The target is soluble secreted antigen MPT53 from Actinomycetes: MLLAVLLIAGCGSRTPAEGTQLDFTAQTLDGRPFSGASLAGRPAVLWFWAPWCPTCQKEAPLVAQVAAANPAVTFVGVGARDQPDALQEFAAKYGVEGFTELADTDAAVWARFGVTRQPAYAFISPGGEVEVVKGSLSEAELSARVQALKNS

The starting design is a 93-residue minibinder: DELDREFKKLDLNEKNVKRFYRKAFRLLFKKLPKIYELIDEDEAEELNESVNKFMKRYRKYYKKGNYKKAYKVFKRYERRLERLLKKFEKLNQ

Predicted starting complex, target first:
């Protein structure tokens, strides 16, 4: 029986009011379940995009390049504002199938992170702190933020 | 218009409906970059919210298999985007 662990929970247990940003579920582009909780404990970057967005189209190869250069950071694409097959087509066409892509067609994950415009990023520290950056990032800006995230 | 004629003739099964809406959305969302070029940040935030609300409403009916209601939602938003584009093209001369 694991009852000895309960003594710690009775004294220091804390339930952050909004510490549940990672407590979500979603579907990947190929229909597999995804848990936001799987992002805990490692630096992570969410990249929010829409298939018809020209800035997102230009940015996609750069995001893929930075993700490939930083295997210690979990990258997750969050596609929304079009149908699932359009999201799949974007990911294949612009080369962003090398990391997990979510089909957030209802923008529920976007809403959880306070994201209303494409493109956008959420930088998630291993401890679960979230910084949302609205708008496009250059390669240098994205790389710098990724390095900062790795050192947090 | 051409989408209306095509939809009226469509045998409403999943394969035909998926192919039809893929084409319809491609045509509709070509308008968005054009509108974003013409508007300021506050107007862009309003447009962003309207796209989200449209997609949510459309998906509600599409997921239930109510393809005719989904099409009504689509056409109402298409007319809205057409009006917005014309409005902002006029304001920017």
């Amino acid at each position: 029986m694991l009852l000895a662990v309960l003594l710690i929970a009775g004294c220091g247990s804390r339930t952050p009011a909004e510490g549940t940003q990672l407590d979500f579920t979603a579907q990947t582009l190929d229909g597999r379940p995804f848990s936001g909780a799987s992002l805990a404990g490692r630096p992570a970057v969410l990249w929010f995009w829409a298939p018809w967005c020209p800035t997102c189209q230009k940015e996609a190869p750069l995001v893929a390049q930075v993700a490939a250069a930083n295997p210690a950071v979990t990258f997750v694409g969050v596609g929304a504002r079009d149908q699932p097959d359009a999201l799949q087509e974007f990911a294949a066409k612009y080369g962003v199938e090398g990391f997990t892509e979510l089909a957030d067609t209802d923008a529920a994950v976007w809403a959880r992170f306070g994201v209303t415009r494409q493109p956008a990023y959420a930088f998630i520290s291993p401890g679960g702190e979230v910084e949302v950056v609205k708008g496009s990032l250059s390669e240098a800006e994205l790389s710098a933020r990724v390095q900062a995230l790795k050192n947090s | 218009d051409e989408l209306d004629r095509e939809f009226k003739k469509l045998d409403l099964n999943e394969k035909n409906v998926k192919r039809f809406y893929r084409k319809a959305f491609r045509l509709l969302f070509k308008k968005l970059p054009k509108i974003y070029e013409l508007i300021d940040e506050d107007e862009a935030e309003e447009l962003n919210e309207s796209v989200n609300k449209f997609m949510k409403r459309y998906r509600k009916y599409y997921k239930k298999g109510n393809y005719k209601k989904a099409y009504k939602v689509f056409k109402r938003y298409e007319r809205r985007l057409e009006r917005l584009l014309k409005k902002f093209e006029k304001l920017n001369q």

The site on the target comprises loop residues W52, R81, D82, Q83, T105, D106, A107, T116, R117 and Q118, and helical residues P54, P84, D85 and E89. The binder meets it with helices 2 and 3. All structures and binding effects here are computed and would need confirming by experiment. Each round makes replacements in the parent sequence, the best binder so far, and is compared with it.

Problem 1. Binder Y36 (helix 2) packs against target W52. On helix 3, E45 grazes target T116 and R59 rests on target P84. Would you expect Y36->H + E45->D + R59->N to destabilise the complex?

Solution. No, the complex is predicted to be greatly stabilised, and this variant becomes the parent sequence. H36 stays against W52, N59 only brushes target T105 and D106, and binder K18 gains a salt bridge to target D85. D45 hydrogen-bonds to T116 and forms a salt bridge with target R117. The shorter acid may position its charge better, though no replacement can be credited alone.

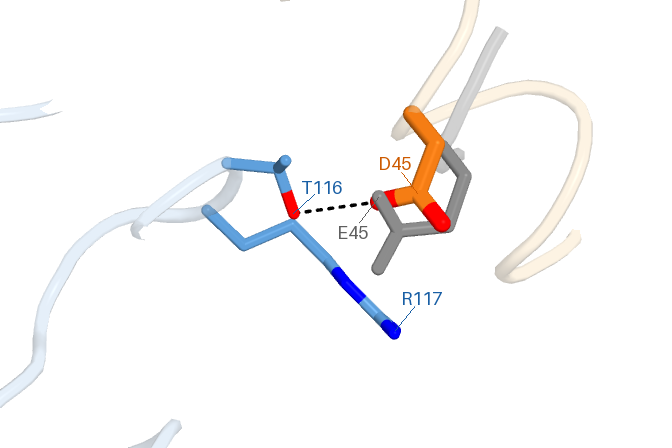
E45->D beside target T116 and R117, with the old side chain gray, the new one orange and target residues blue. Dashes in these pictures mark polar contacts in a single prediction; a bond that most other predictions lack is treated as absent in the text.

Problem 2. Binder P33, in helix 2, lies against target W52 and P54. What consequence does P33->W have for binding?

Solution. Predicted binding becomes much weaker, so the parent sequence stays. The variant finds no reliable placement on the target. Proline's compact ring probably provides a fit, or a helix shape, that tryptophan cannot reproduce.

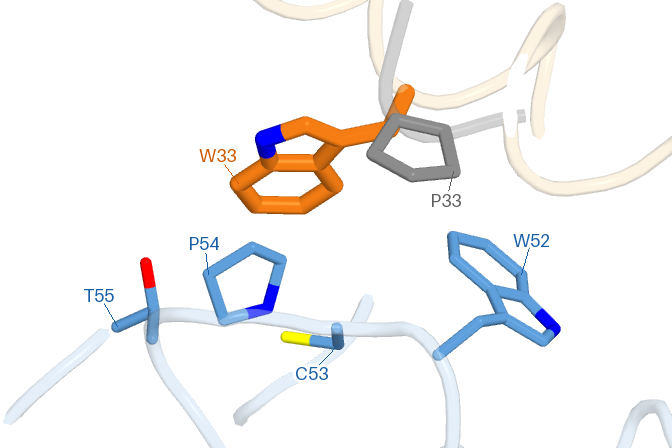
P33->W with target W52, C53, P54 and T55.

Problem 3. Binder N52, in helix 3, hydrogen-bonds to target R81. Does N52->A affect binding?

Solution. It seems to: modelled binding weakens sharply, and the replacement is dropped. Alanine hardly reaches R81. Binder K63 gains a salt bridge to target D106, but binder H36, D45 and N48 lose contacts with target W52, T116 and R81, respectively. The amide's hydrogen bond may help seat the wider interface.

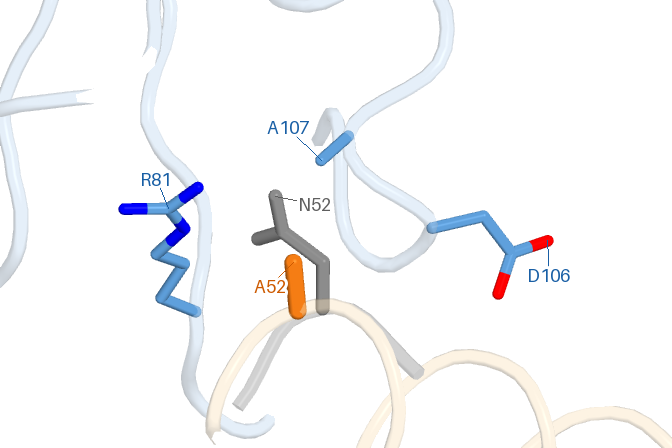
N52->A with target R81, D106 and A107.

Problem 4. On binder helix 2, Y21 skims target Q83 and R26 skims target E89. R80, in helix 4, has no lasting target contact. Would you expect Y21->F + R26->K + R80->K to destabilise the complex?

Solution. No, the complex is likely stabilised, and all three replacements enter the parent sequence. K26 forms a salt bridge with E89, while F21 remains marginal and K80 makes no lasting contact. The charge pair is a plausible cause, but it is not tested separately.

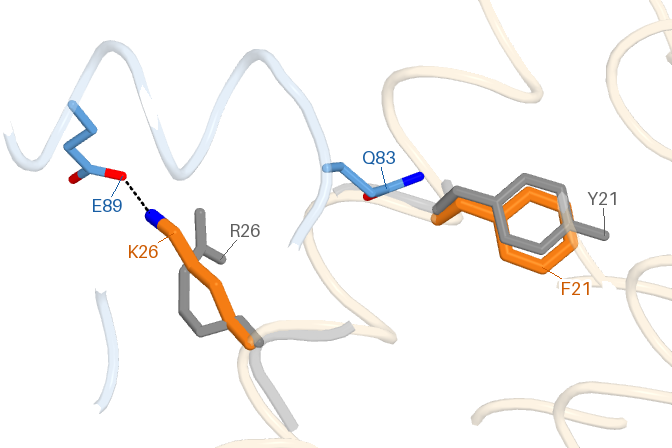
R26->K and Y21->F with target Q83 and E89.

Problem 5. Binder N59, in helix 3, makes only slight contact with target T105. What consequence does N59->R, a return to the starting residue, have for binding?

Solution. Predicted binding becomes stronger, and R59 is carried forward. It packs against target P84, and binder Y58 gains packing against target Q83, although binder K18 loses its salt bridge to target D85. Arginine's long side chain probably covers the proline ring as asparagine cannot. Round 1 may therefore have succeeded despite its replacement here.

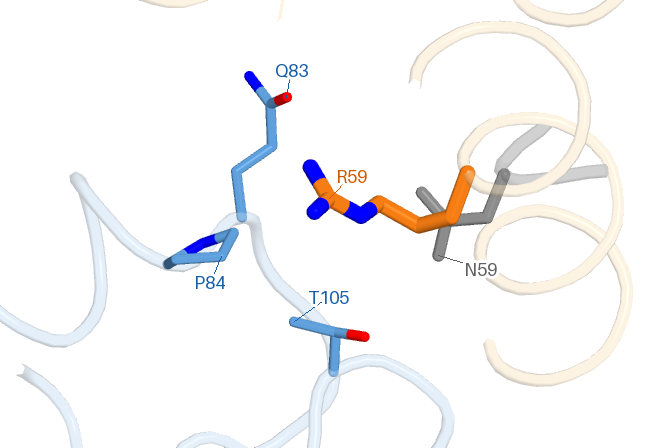
N59->R with target Q83, P84 and T105.

Problem 6. On helix 2, binder R22 packs against target D85 and H36 against target W52. On helix 3, E41 forms a salt bridge with target R117. Tell me whether R22->E + H36->Y + E41->Q affects binding.

Solution. It seems to: predicted binding weakens greatly, with no dependable binding arrangement, and the parent sequence is kept. E22 would put an acid near acidic D85, and Q41 lacks the charge to pair with R117. Either could matter. Tyrosine at 36 already packs against W52 in the starting design, so it is a less obvious suspect.

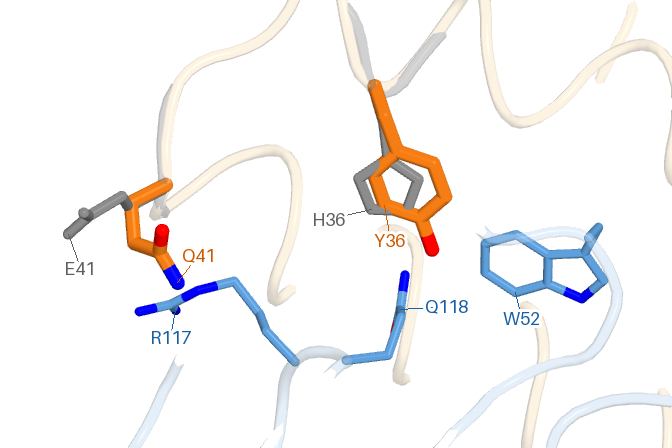
H36->Y and E41->Q with target W52, R117 and Q118, the variant superimposed on the parent's pose.

Problem 7. Binder K18, in helix 2, now only grazes target D85. Would you expect K18->T to destabilise the complex?

Solution. Yes, the complex is likely much less stable, so K18 stays. Threonine also grazes D85, but binder N48, over on helix 3, loses hydrogen bonds to target R81 and Q118. The local contacts do not explain this distant effect.

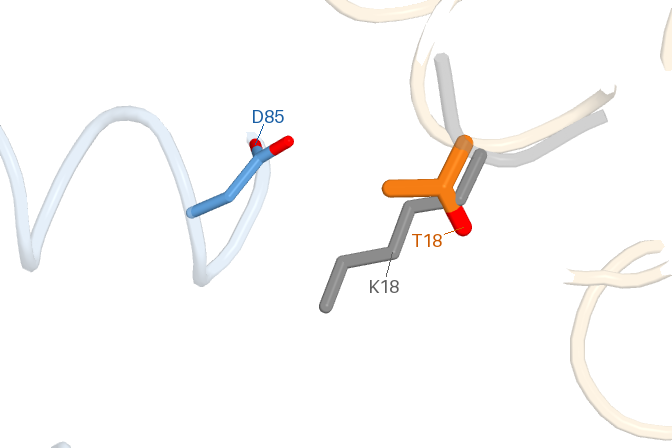
K18->T beside target D85.

Problem 8. Along binder helix 2, F21 brushes target Q83, F25 packs against it, and P33 meets target P54. What consequence does F21->L + F25->M + P33->G have for binding?

Solution. Modelled binding becomes far weaker, and the variant, whose position on the target is uncertain, is set aside. Two aromatic faces are gone, and glycine loosens the backbone while offering P54 no side chain. The result fits a need for proline at 33 without isolating it.

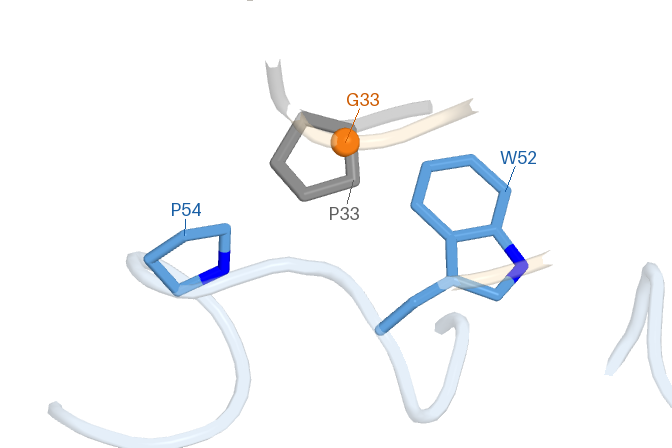
P33->G with target W52 and P54, the variant superimposed on the parent's pose.

Problem 9. Binder F25, in helix 2, lies against target Q83. Does F25->H affect binding?

Solution. It seems to: predicted binding weakens markedly, and F25 is retained. Histidine still packs against Q83, and binder R59 gains a hydrogen bond to target T105. However, binder N48 loses its backbone hydrogen bond to target R81, and binder N52 and K56 stop packing against target D106. Phenylalanine's larger, nonpolar ring may help hold the helices in position.

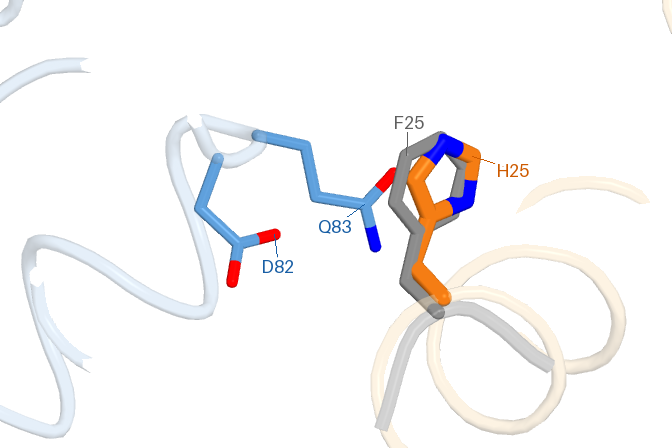
F25->H with target D82 and Q83.

Problem 10. On helix 2, binder R22 contacts target D85 and L32 contacts target W52. On helix 3, N48 hydrogen-bonds to target R81, Q118 and the backbone of T116. Would you expect R22->K + L32->F + N48->F to destabilise the complex?

Solution. Yes, severe destabilisation is predicted, with no trustworthy pose, and the parent sequence stands. Phenylalanine cannot supply the side-chain hydrogen bonds of N48, which makes it a likely contributor. Extra bulk beside W52 or the shorter reach of K22 could also count.

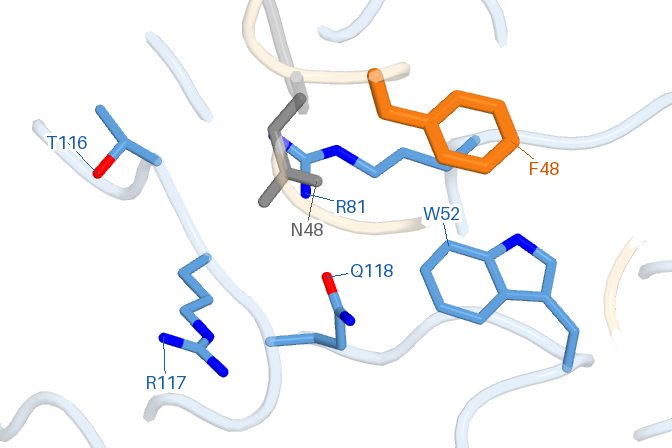
N48->F with target W52, R81, T116, R117 and Q118.

Problem 11. Binder F21 (helix 2) skims target Q83. On helix 3, Y58 packs against and hydrogen-bonds to Q83, while N48 links target R81, T116 and Q118. What consequence does F21->M + N48->G + Y58->W have for binding?

Solution. Computed binding becomes much weaker, so none is kept. M21 and W58 make no lasting target contact, and G48 retains only the backbone hydrogen bond to R81. Binder F29 gains packing against R81, but binder R22, K26 and P33 lose their contacts with target D85, E89 and P54. Removing the amide and the hydroxyl plausibly loosens the whole interface.

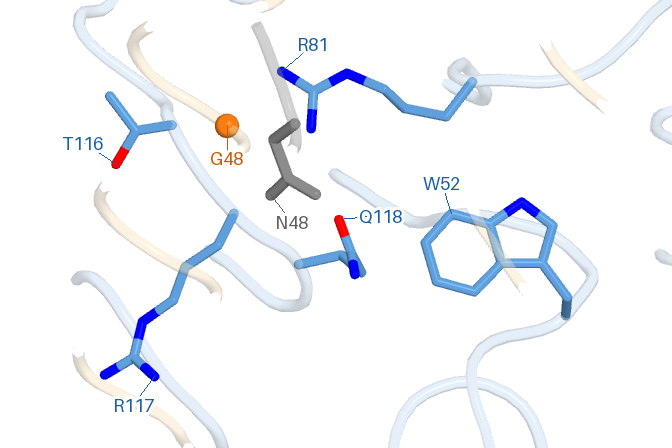
N48->G with target W52, R81, T116, R117 and Q118.

Problem 12. Binder K26 (helix 2) and E41 (helix 3) form salt bridges with target E89 and R117, respectively. Binder N52 hydrogen-bonds to target R81 and packs against target D106. Tell me whether K26->N + E41->D + N52->W affects binding.

Solution. It seems to: predicted binding falls steeply, no convincing pose emerges, and the parent sequence is unchanged. Position 26 loses its charge, and the acid at 41 is shortened. Tryptophan at binder position 52, like alanine earlier, lacks the amide that engages R81. Their separate effects are unknown.

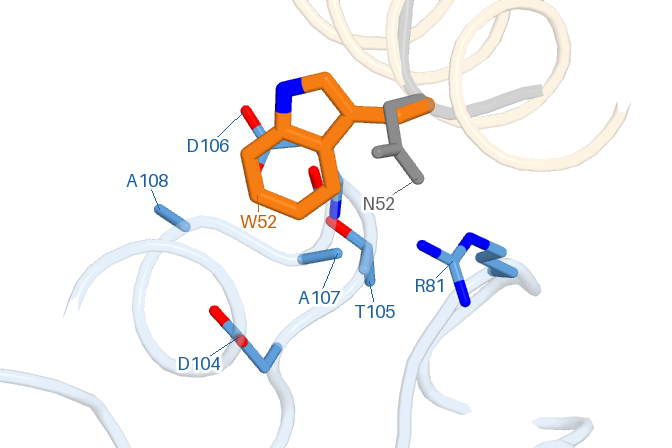
N52->W with target R81 and D104 through A108, the variant superimposed on the parent's pose.

Problem 13. Binder P33 (helix 2) touches target P54. On helix 3, N48 bonds to target R81, T116 and Q118, and R59 covers target P84. Would you expect P33->S + N48->W + R59->E to destabilise the complex?

Solution. Yes, the complex is likely far less stable, and the variant is discarded. Its placement is unresolved. Serine lacks proline's ring, tryptophan may crowd a polar niche, and glutamate brings negative charge toward an acidic part of the target. Any of these could contribute.

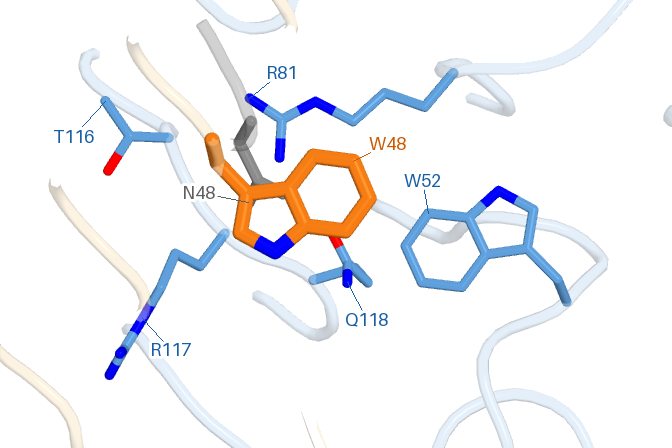
N48->W with target W52, R81, T116, R117 and Q118.

Problem 14. Binder F29 (helix 2) packs against target W52 and D82. Binder D45 (helix 3) engages target T116 and R117, while binder E82 (helix 4) has no lasting target contact. What consequence does F29->Y + D45->E + E82->K have for binding?

Solution. Predicted binding becomes much weaker, with no reliable pose, so the parent sequence remains. The added hydroxyl at 29 may fit poorly against the target. Lengthening the acid at 45 also undoes a replacement from round 1, which is consistent with a preference for aspartate but does not prove it.

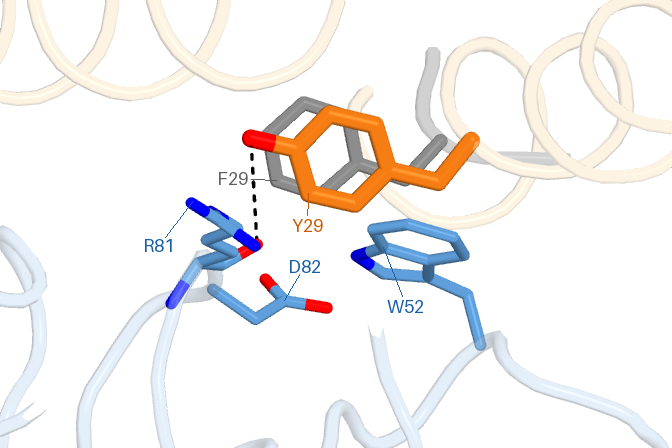
F29->Y with target W52, R81 and D82.

Problem 15. On helix 2, binder K18 grazes target D85 and L32 packs against target W52. On helix 3, M55 nestles among target R81, D82, Q83, T105 and D106. Does K18->R + L32->R + M55->R affect binding?

Solution. It seems to: modelled binding weakens greatly, the pose is uncertain, and the replacements are not adopted. Nearby target acids might appear to invite arginine, but L32 and M55 provide nonpolar packing. Burying bulky charged groups in their place is probably costly.

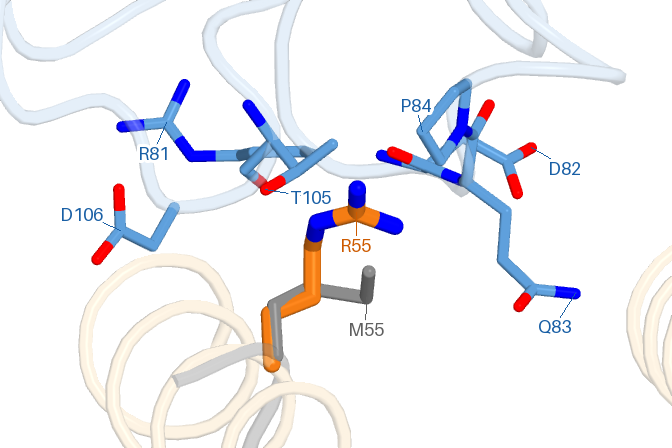
M55->R with target R81 through P84, T105 and D106, the variant superimposed on the parent's pose.

Problem 16. Binder K26 (helix 2) pairs with target E89. On helix 3, D45 bonds to target T116 and R117, and M55 spans target R81, D82, Q83, T105 and D106. Would you expect K26->H + D45->V + M55->L to destabilise the complex?

Solution. Yes, a large loss of stability is predicted, and the parent sequence is kept. H26 has no lasting contact, V45 merely packs against T116, and L55 reaches only R81 and D82. Binder H36 gains a backbone hydrogen bond to R117, but binder N48 loses its bond to target Q118, and binder N52 and K56 leave D106. Lost salt bridges and leucine's shorter, branched shape probably share the blame.

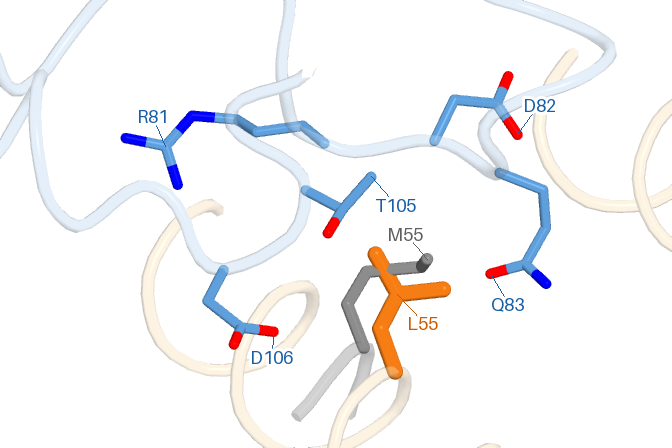
M55->L with target R81, D82, Q83, T105 and D106.

The best design comes from round 5 and differs from the start by Y21->F + R26->K + Y36->H + E45->D + R80->K. It is predicted to bind far better, with a confidently modelled interface.

Its sequence is: DELDREFKKLDLNEKNVKRFFRKAFKLLFKKLPKIHELIDEDEADELNESVNKFMKRYRKYYKKGNYKKAYKVFKRYERKLERLLKKFEKLNQ

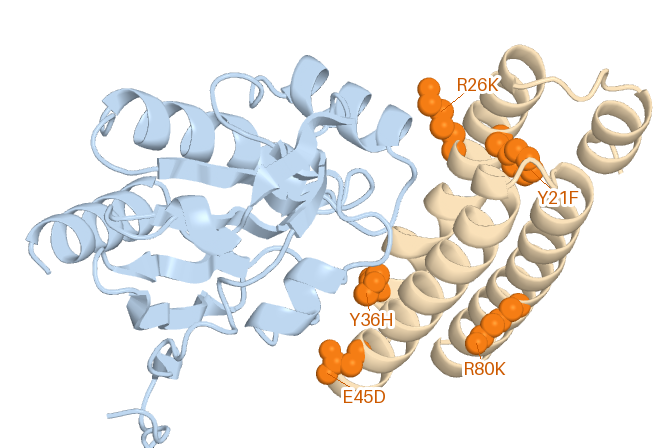
The final complex, with the target pale blue, the binder pale orange and side chains that differ from the start as orange spheres.

On helix 2, the predictions favor a mostly nonpolar surface: binder F29, L32 and H36 around target W52, compact P33 against target P54, and F25 against target Q83. Basic K18, R22 and K26 suit the edge bearing target D85 and E89.

On helix 3, they favor acids at binder 41 and 45 facing target R117, and small amides at 48 and 52 for hydrogen bonds around target R81, T116 and Q118. Flexible M55 fits between the target loops, Y58 bonds to target Q83, and long R59 covers target P84.

The evidence is most direct for binder K18, F25, P33, N52 and R59, each tested alone. Elsewhere it rests on contacts and combined replacements. The predictions argue against swapping the amides for bulky rings or tiny side chains, putting charges at nonpolar packing positions, removing salt bridges, and assuming that a faint contact is dispensable.